# Fitting an antibody to a helical Bacillus protein

A surface that mixes charged side chains with nonpolar ones poses a double problem. A binder must cover the greasy parts closely, yet any charge it shields from water needs a new polar partner. Here that surface belongs to the Group-specific protein from Bacillus, and the binder is an antibody Fv with a heavy chain (HC) and a light chain (LC).

Target sequence: MKENEKNVADKILEQLERRIDLIATKFMNGKSDRLESQKELEGIEGICRDILNTLYPIAEEKTKSINELFMKTSELLRV

Starting Fv: VH: QVQLQQSGPRLVRPSQTLSLTCAISGDSISNTGNSWSWIRQSPSRGLEWLGRTLLWKKWFNDYAVSVKSRITVNPDTSRNQFTLQLNSVTPEDTALYYCARMVLFRDDSLRDYWGQGTLVTVSS VL: QSALTQPASVSGSPGQSITISCTGTSSDVGGFNSVTWYQQHPDKAPKVLLYYVSNRASGVSSRFSGSKSGNTASLTISGLQAEDQADYHCSSPTRRSPLVFGGGTKLTVL

Predicted structure:
């Protein structure tokens, strides 16, 4: 039961992580401009926060890591 | 404590290349939590951000549109420093030049660190 | 070159509140929610006062506050003191640059 919950949480968090990383990668490769990338990141902020808060008790370290990735991606688009 | 120490010539002739170096102590240029910028200030144009280098999986550079055709910012990981090269200078490039570590993401005690400033005069 | 418009000068008496504006566009101040305010005393490098519109940097007095409405950000200094006399700069990312400064505002304490 707890093992299955953690496996599902990890898969959900991996997809979220991939989504954030794609925003950063598109910007760095010139496939998205700075404002487009910022709007895309803002567009997922609410659901990202909800997922991380919901899954924090099950996957504390991974949720913290993904929150850091979100913040670093936001800062990449500005100084 | 983090310190940024600038060096380089203070007088440059028109059409030459302005080169400045910013040496870092108390932090690593390879720290992915920081960006390493050059900023200049003049009475006529105020503060101008010129460009930066930072490590995000690989080295990434951003440059201001106004100087993009003439500027290069290079990291030097072996000496823990970064450089500014600005080609084909004119008297309009006369300014006080700063290097700065600008925080990408840190804890709630976020701090920018600035070098001491180098007044560069472009004159014949 | 100045993408962000600030008043050239503002003055106030000790104890008063003053506000400095920073006006951009929907592609910078309005689009990024990432305005930074710097204080610069003569012959010194700028230092961060506020970041992300309203967050105070460590050690900055609660007399300094920030806000944004639409494309205009505001720095408010309450309880004005003589040491607040300085230049104040705003900055924002833009579509094409991670950082653009406003023209700067000279604050005179009368």
């Amino acid at each position: 039961m707890k093992e299955n919950e953690k496996n599902v949480a990890d898969k959900i968090l991996e997809q979220l992580e991939r989504r954030i990383d794609l925003i950063a990668t598109k910007f760095m490769n010139g496939k998205s401009d700075r404002l487009e990338s910022q709007k895309e990141l803002e567009g997922i902020e609410g659901i990202c926060r909800d997922i991380l808060n919901t899954l924090y008790p099950i996957a504390e370290e991974k949720t913290k890591s993904i929150n850091e990735l979100f913040m670093k991606t936001s800062e990449l688009l500005r100084v | 404590q983090v310190q940024l120490q600038q060096s380089g010539p203070r007088l440059v002739r028109p059409s030459q290349t302005l080169s400045l170096t910013c040496a870092i102590s108390g932090d690593s240029i390879s720290n992915t939590g920081n960006s390493w910028s050059w900023i200049r200030q003049s009475p006529s144009r105020g503060l101008e951000w010129l460009g930066r280098t930072l490590l995000w999986k690989k080295w990434f550079n951003d440059y201001a549109v106004s100087v993009k055709s003439r500027i290069t910012v290079n990291p030097d990981t072996s000496r823990n420093q970064f450089t500014l090269q600005l080609n084909s200078v004119t008297p309009e490039d006369t300014a006080l030049y700063y290097c700065a570590r600008m925080v990408l993401f840190r804890d709630d005690s976020l701090r920018d660190y600035w070098g001491q400033g180098t007044l560069v005069t472009v004159s014949s | 070159q100045s993408a962000l418009t600030q008043p050239a000068s503002v003055s106030g008496s000790p104890g008063q509140s003053i506000t400095i504006s920073c006006t951009g566009t929907s592609s910078d101040v309005g689009g990024f929610n990432s305005v930074t305010w710097y204080q610069q005393h003569p012959d010194k490098a700028p230092k961060v006062l506020l970041y992300y519109v309203s967050n105070r940097a460590s050690g900055v007095s609660s007399r300094f506050s920030g806000s944004k409405s639409g494309n205009t950000a505001s720095l408010t200094i309450s309880g004005l003191q003589a040491e607040d006399q300085a230049d104040y700069h705003c900055s924002s990312p833009t579509r094409r640059s991670p950082l653009v400064f406003g023209g700067g505002t000279k604050l005179t304490v009368l």

Numbering runs sequentially along each chain shown, not by an antibody convention. All structures and outcomes here are a model's predictions, untested by experiment. Each step is compared with the parent sequence, meaning the best design up to that point.

## CDR-H3 and CDR-L3

Q: What does the substitution HC F105K do in CDR-H3?

A: It is predicted to boost binding, and joins the parent sequence. Phenylalanine rests against target M71, whereas lysine only grazes target E68. Elsewhere, HC T32 gains a backbone hydrogen bond to target K72, LC P98 loses one to target V79, and HC W56 leaves target L69. A flexible cation may suit the acidic neighbour, but the contacts do not clearly explain the gain.

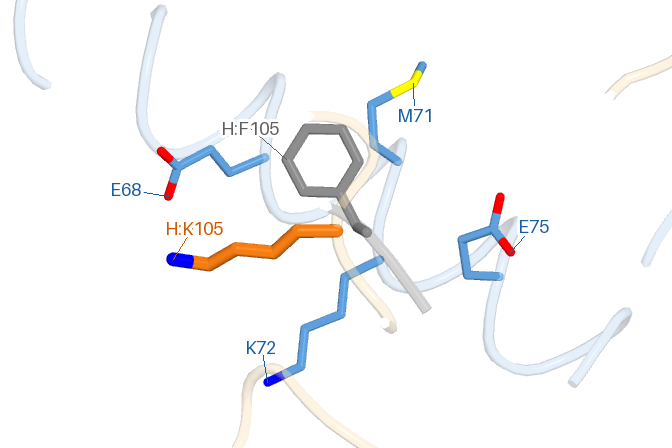
HC F105K, with the old side chain in gray, the new one in orange, and target E68, M71, K72 and E75 in blue. Only one of the repeated predictions is pictured each time, with dashes for its possible hydrogen bonds; the discussion ignores those that don't recur across predictions.

Q: What follows when HC M102F in CDR-H3 is paired with LC T94D in CDR-L3?

A: By the model, the Fv is far more likely to bind, and both substitutions are carried forward. HC 102 lies against target V79 before and after, while LC 94 still just brushes target R34. Target R78 gains hydrogen bonds from LC Y52 and the LC F32 backbone, though HC T32 loses one to target K72. The rigid ring may enclose target V79 better, and aspartate may complement target R34, but this step cannot divide the credit.

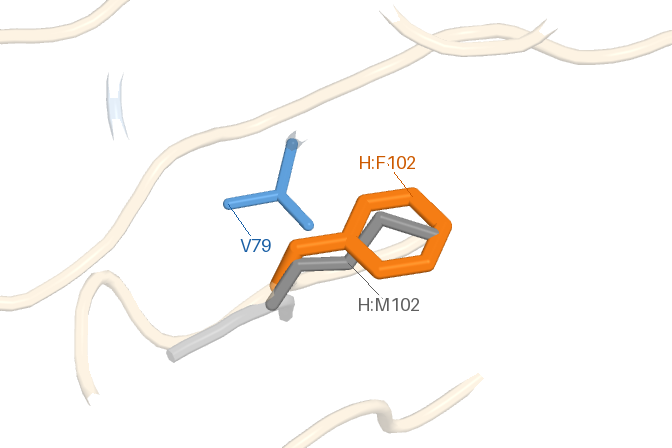
HC M102F beside target V79.

Q: How does LC R96S affect CDR-L3?

A: Predicted binding is about the same, so the parent sequence stays. Both residues hydrogen-bond to target R34 through their backbone, which probably explains why the side chain matters little here.

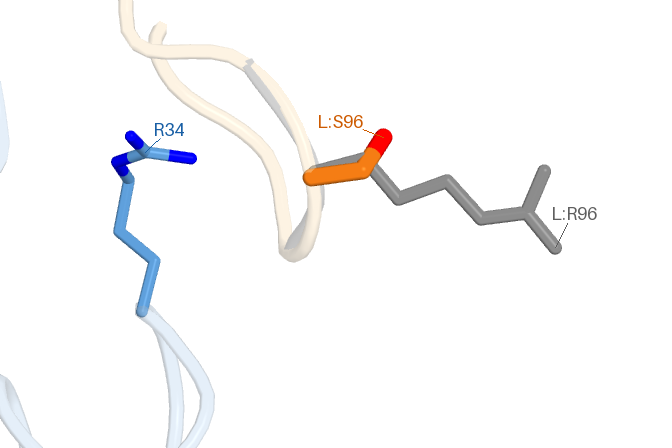
LC R96S with target R34.

## CDR-H2 and its partner loops

Q: What happens with HC K57Y in CDR-H2?

A: It is predicted to diminish binding greatly and is set aside. Lysine forms a salt bridge with target D21. Tyrosine touches and hydrogen-bonds to that aspartate, but offers no opposite charge, a plausible reason for the drop. Contacts also disappear between HC F60 and target F27, HC L104 and target K72, and the LC F32 backbone and target R78.

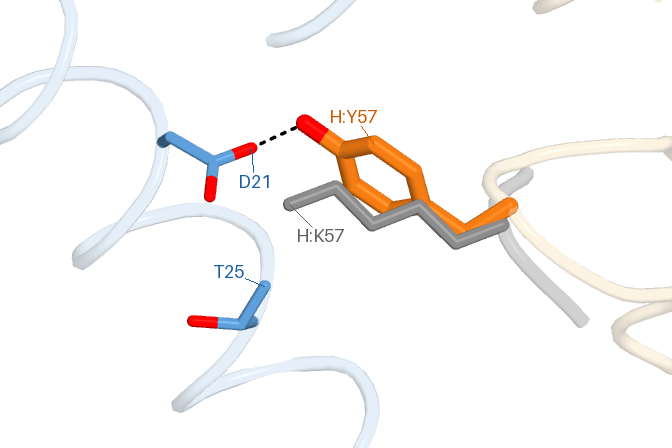
HC K57Y near target D21 and T25.

Q: How do HC T32Q in CDR-H1 and HC W56I in CDR-H2 fare together?

A: The model finds this variant much less likely to bind, and neither is kept. Tryptophan spans target A24, M28, K72, T73 and L76, while isoleucine reaches only K72. Glutamine leans on target K72 and hydrogen-bonds to it, replacing threonine's backbone bond, and HC L104 comes away from target K72 and E75. Uncovering the largely nonpolar patch under the tryptophan seems costly, although the glutamine may contribute.

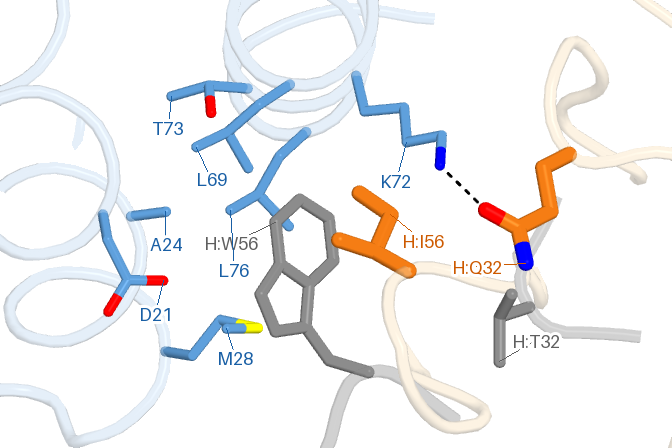
HC W56I and HC T32Q among target residues including A24, M28, K72, T73 and L76.

Q: What about HC W56L combined with LC P98L in CDR-L3?

A: The pair is predicted to diminish binding sharply, leaving the parent sequence in place. HC L56 retains only target M28 and L76. LC L98 keeps proline's contacts with target R34 and R78 but loses V79. The whole Fv shifts, and HC F102 moves from target V79 to R78. Being nonpolar is apparently not enough without the matching shape, though either substitution could be responsible.

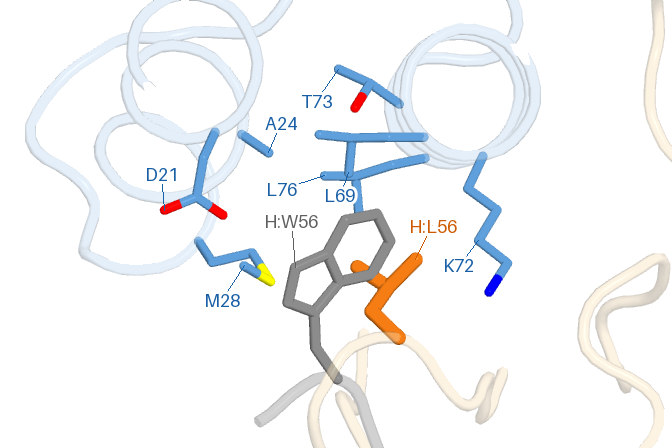
HC W56L with target residues including A24, M28, K72 and L76.

## The loops facing the target's helices

Q: What is the effect of HC R111M in CDR-H3 with LC G31L in CDR-L1?

A: Binding becomes far less likely in the model, and both are dropped. Arginine forms a salt bridge with target E75, whereas methionine finds no lasting partner. Leucine settles against target L35, where glycine only skims L35, Q38 and E42. Target R78 also loses hydrogen bonds from LC F32, S34 and Y52. The added nonpolar contact seems a poor trade for these polar ones, whichever substitution disturbs them.

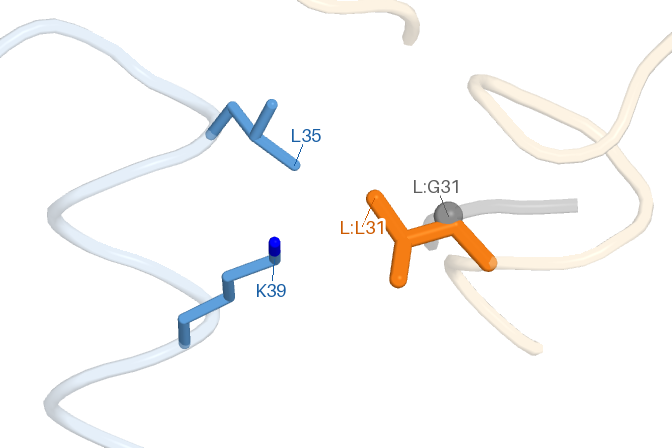
LC G31L next to target L35 and K39.

Q: What does LC P93W do in CDR-L3?

A: It is predicted to diminish binding by a wide margin, so proline stays. Proline sits against target R78, and tryptophan reaches V79 as well. However, target R78 loses its hydrogen bond from the LC F32 backbone, along with both packing and hydrogen bonding from LC S34. The bulky ring probably disrupts the arrangement that holds this arginine.

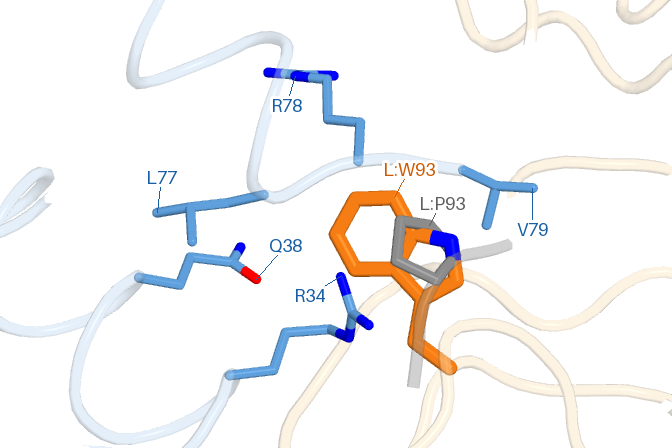
LC P93W with target R34, Q38, L77, R78 and V79.

Q: How does the Fv respond to HC W56D alone?

A: It is much less likely to bind, by the model, and the substitution is not kept. Tryptophan covers target A24, M28, K72, T73 and L76, but with aspartate the Fv cannot be placed reliably, so no new contacts can be trusted. A short, charged side chain is presumably ill suited to this greasy patch. This step isolates HC 56 and, in line with the isoleucine and leucine variants, suggests that the broad ring matters.

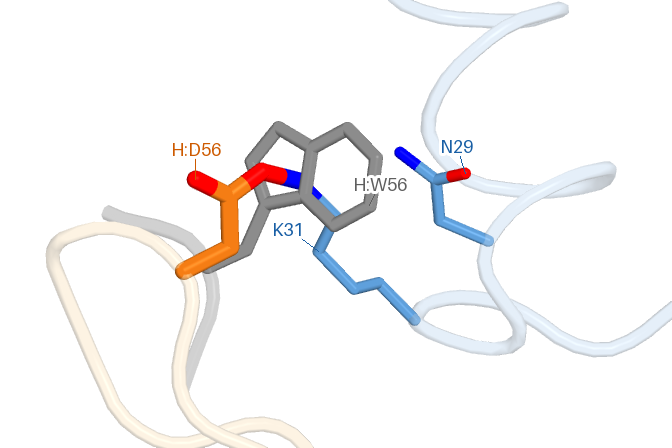
HC W56D, with the earlier binder overlaid on the new pose and target N29 and K31 drawn.

Q: What comes of HC L104I in CDR-H3 together with LC S27G in CDR-L1?

A: They are predicted to diminish binding, and the parent sequence stands. Isoleucine touches target K72 and E75 just as leucine does, while glycine gives up serine's faint contact with target L35. HC T32 gains a hydrogen bond to target K72, and the LC F32 backbone loses its bond to target R78. Altered branching or a looser loop could matter, but the contacts offer no firm explanation.

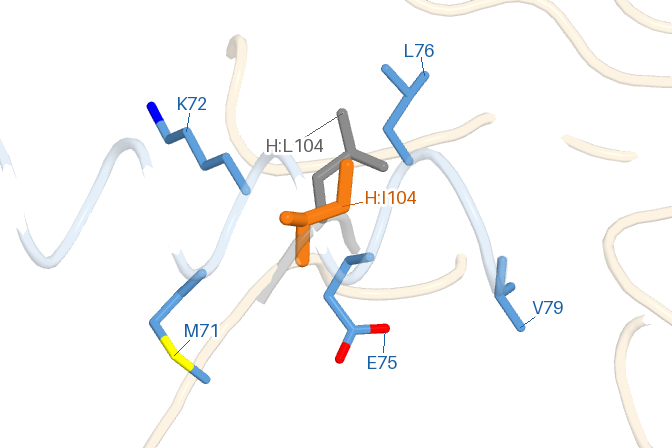
HC L104I near target M71, K72, E75, L76 and V79.

Q: What if LC G31R is combined with LC D94T?

A: The model makes binding far less likely, so neither is adopted. Arginine lies along target L35 and forms a salt bridge with target E42, both of which glycine merely grazes. HC K105 also gains a salt bridge with target E68, and LC 94 stays at the fringe of target R34. These contacts do not explain the loss. The loop may need glycine at LC 31, as the leucine variant also hints, or the charge at LC 94 may matter.

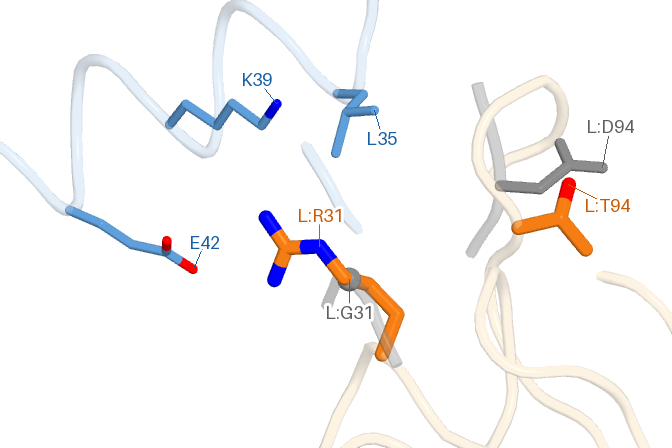
LC G31R and LC D94T, with target L35, K39 and E42.

## Around target V79 and L35

Q: What does HC S35V do in CDR-H1?

A: It is predicted to boost binding and enters the parent sequence. Serine hydrogen-bonds to the backbone of target V79, whereas valine nestles against that residue. A compact nonpolar group seems to be worth more here than a hydrogen bond that water could also supply.

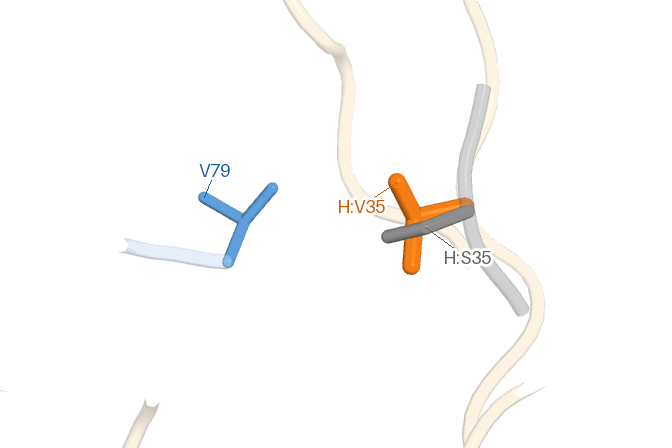
HC S35V beside target V79.

Q: How does HC V103T fare in CDR-H3?

A: Modelled binding is essentially unchanged, and valine is retained. Valine has only a glancing contact with target V79, and the similarly shaped threonine brushes both E75 and V79. HC R106 picks up contact with target E75. HC 103 is probably too peripheral for the hydroxyl to matter.

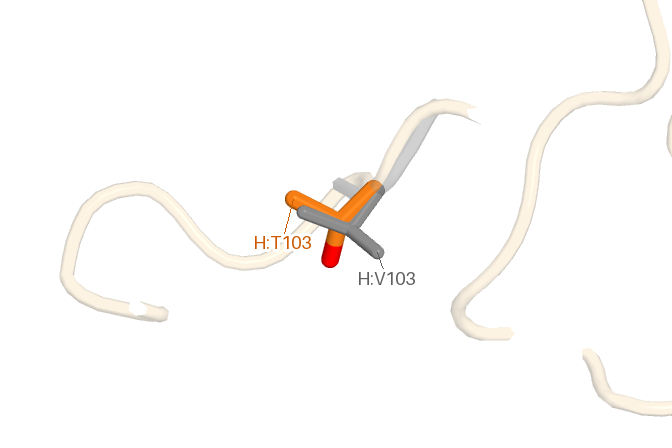
HC V103T, with no target residue close enough to draw.

Q: What results from HC V35M in CDR-H1 plus LC R95L in CDR-L3?

A: Together they are predicted to diminish binding strongly, and neither is carried forward. Methionine still meets target V79. Leucine keeps arginine's packing with target D33 and backbone bond with target R34, but loses the D33 salt bridge and the L35 contact. HC R52 lets go of target L76 and V79, although HC W56 gains target D21 and L69. The lost charge pair, crowding by the longer methionine, or both could be the cause.

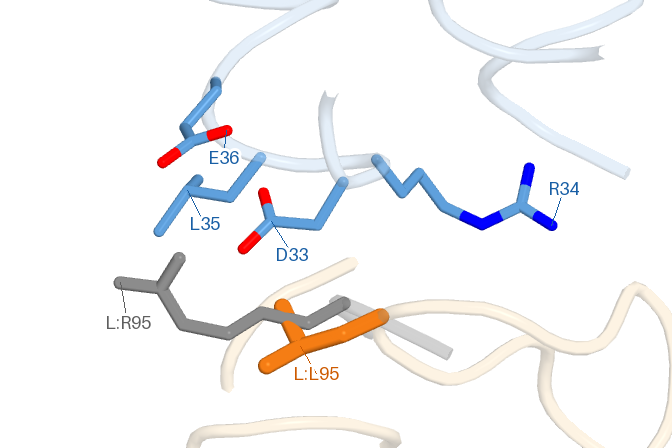
LC R95L with target D33, R34, L35 and E36.

Q: What changes with LC F32W in CDR-L1?

A: The Fv is about as likely to bind as before, by the model, so phenylalanine remains. Both rings cover target R34, L35 and Q38. Tryptophan adds packing with target L77 and R78 but lacks the backbone bond to R78. LC G31 gains a backbone bond to target Q38, while LC R95 and R96 lose theirs to target R34. Gains and losses appear to cancel.

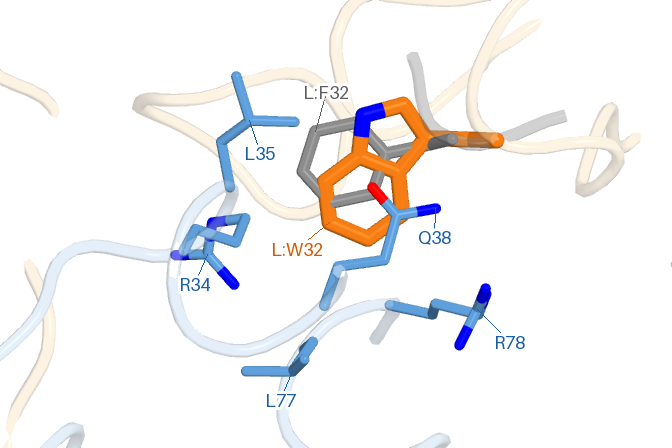
LC F32W among target R34, L35, Q38, L77 and R78.

Q: What is the effect of LC S27D in the same loop?

A: Predicted binding holds roughly steady, and the parent sequence is unchanged. Serine and aspartate each just skim target L35, so the new charge probably stays in water.

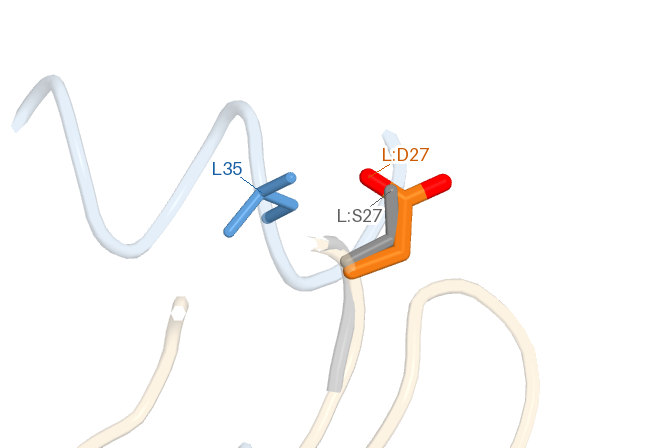
LC S27D near target L35.

## The whole interface

The best design in the series carries HC S35V, HC M102F, HC F105K and LC T94D. By the model, it is far more likely to bind than the starting Fv, and its interface is predicted with confidence.

Best design: VH: QVQLQQSGPRLVRPSQTLSLTCAISGDSISNTGNVWSWIRQSPSRGLEWLGRTLLWKKWFNDYAVSVKSRITVNPDTSRNQFTLQLNSVTPEDTALYYCARFVLKRDDSLRDYWGQGTLVTVSS VL: QSALTQPASVSGSPGQSITISCTGTSSDVGGFNSVTWYQQHPDKAPKVLLYYVSNRASGVSSRFSGSKSGNTASLTISGLQAEDQADYHCSSPDRRSPLVFGGGTKLTVL

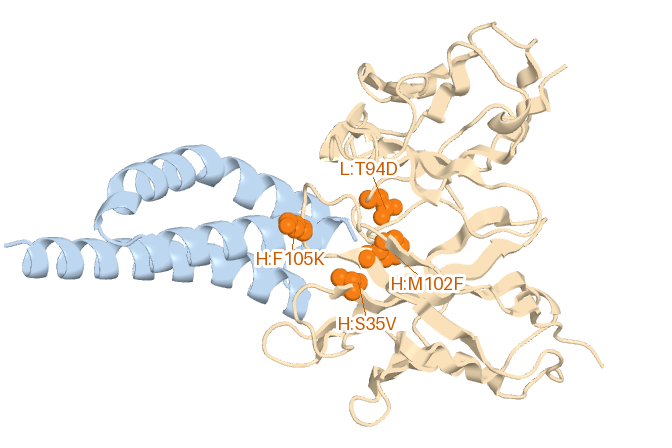
The whole complex, with the target in pale blue, the binder in pale orange, and side chains that differ from the start as orange spheres.

The predictions favor a broad aromatic ring at HC 56, covering the patch around target A24, M28 and L76, with lysine at HC 57 to pair with target D21. Around target V79 they favor a snug nonpolar lining, with valine at HC 35 and phenylalanine at HC 102, although the latter's gain is seen only alongside LC D94. Lysine is preferred to phenylalanine at HC 105.

Target R78 appears best held by a small proline at LC 93, with LC F32 and Y52 beside it. The salt bridges from HC R111 to target E75 and from LC R95 to target D33 also look worth keeping, as do LC G31 and P98, though that evidence comes from paired substitutions. LC 27, LC 96 and HC 103 tolerate some small polar residues, and LC 32 accepts either aromatic tried.

The predictions disfavor shrinking or charging HC 56, removing established charge pairs, and adding bulk at LC 93. On this target, an extra contact is no assurance of better predicted binding, especially when it comes at the cost of neighbouring ones.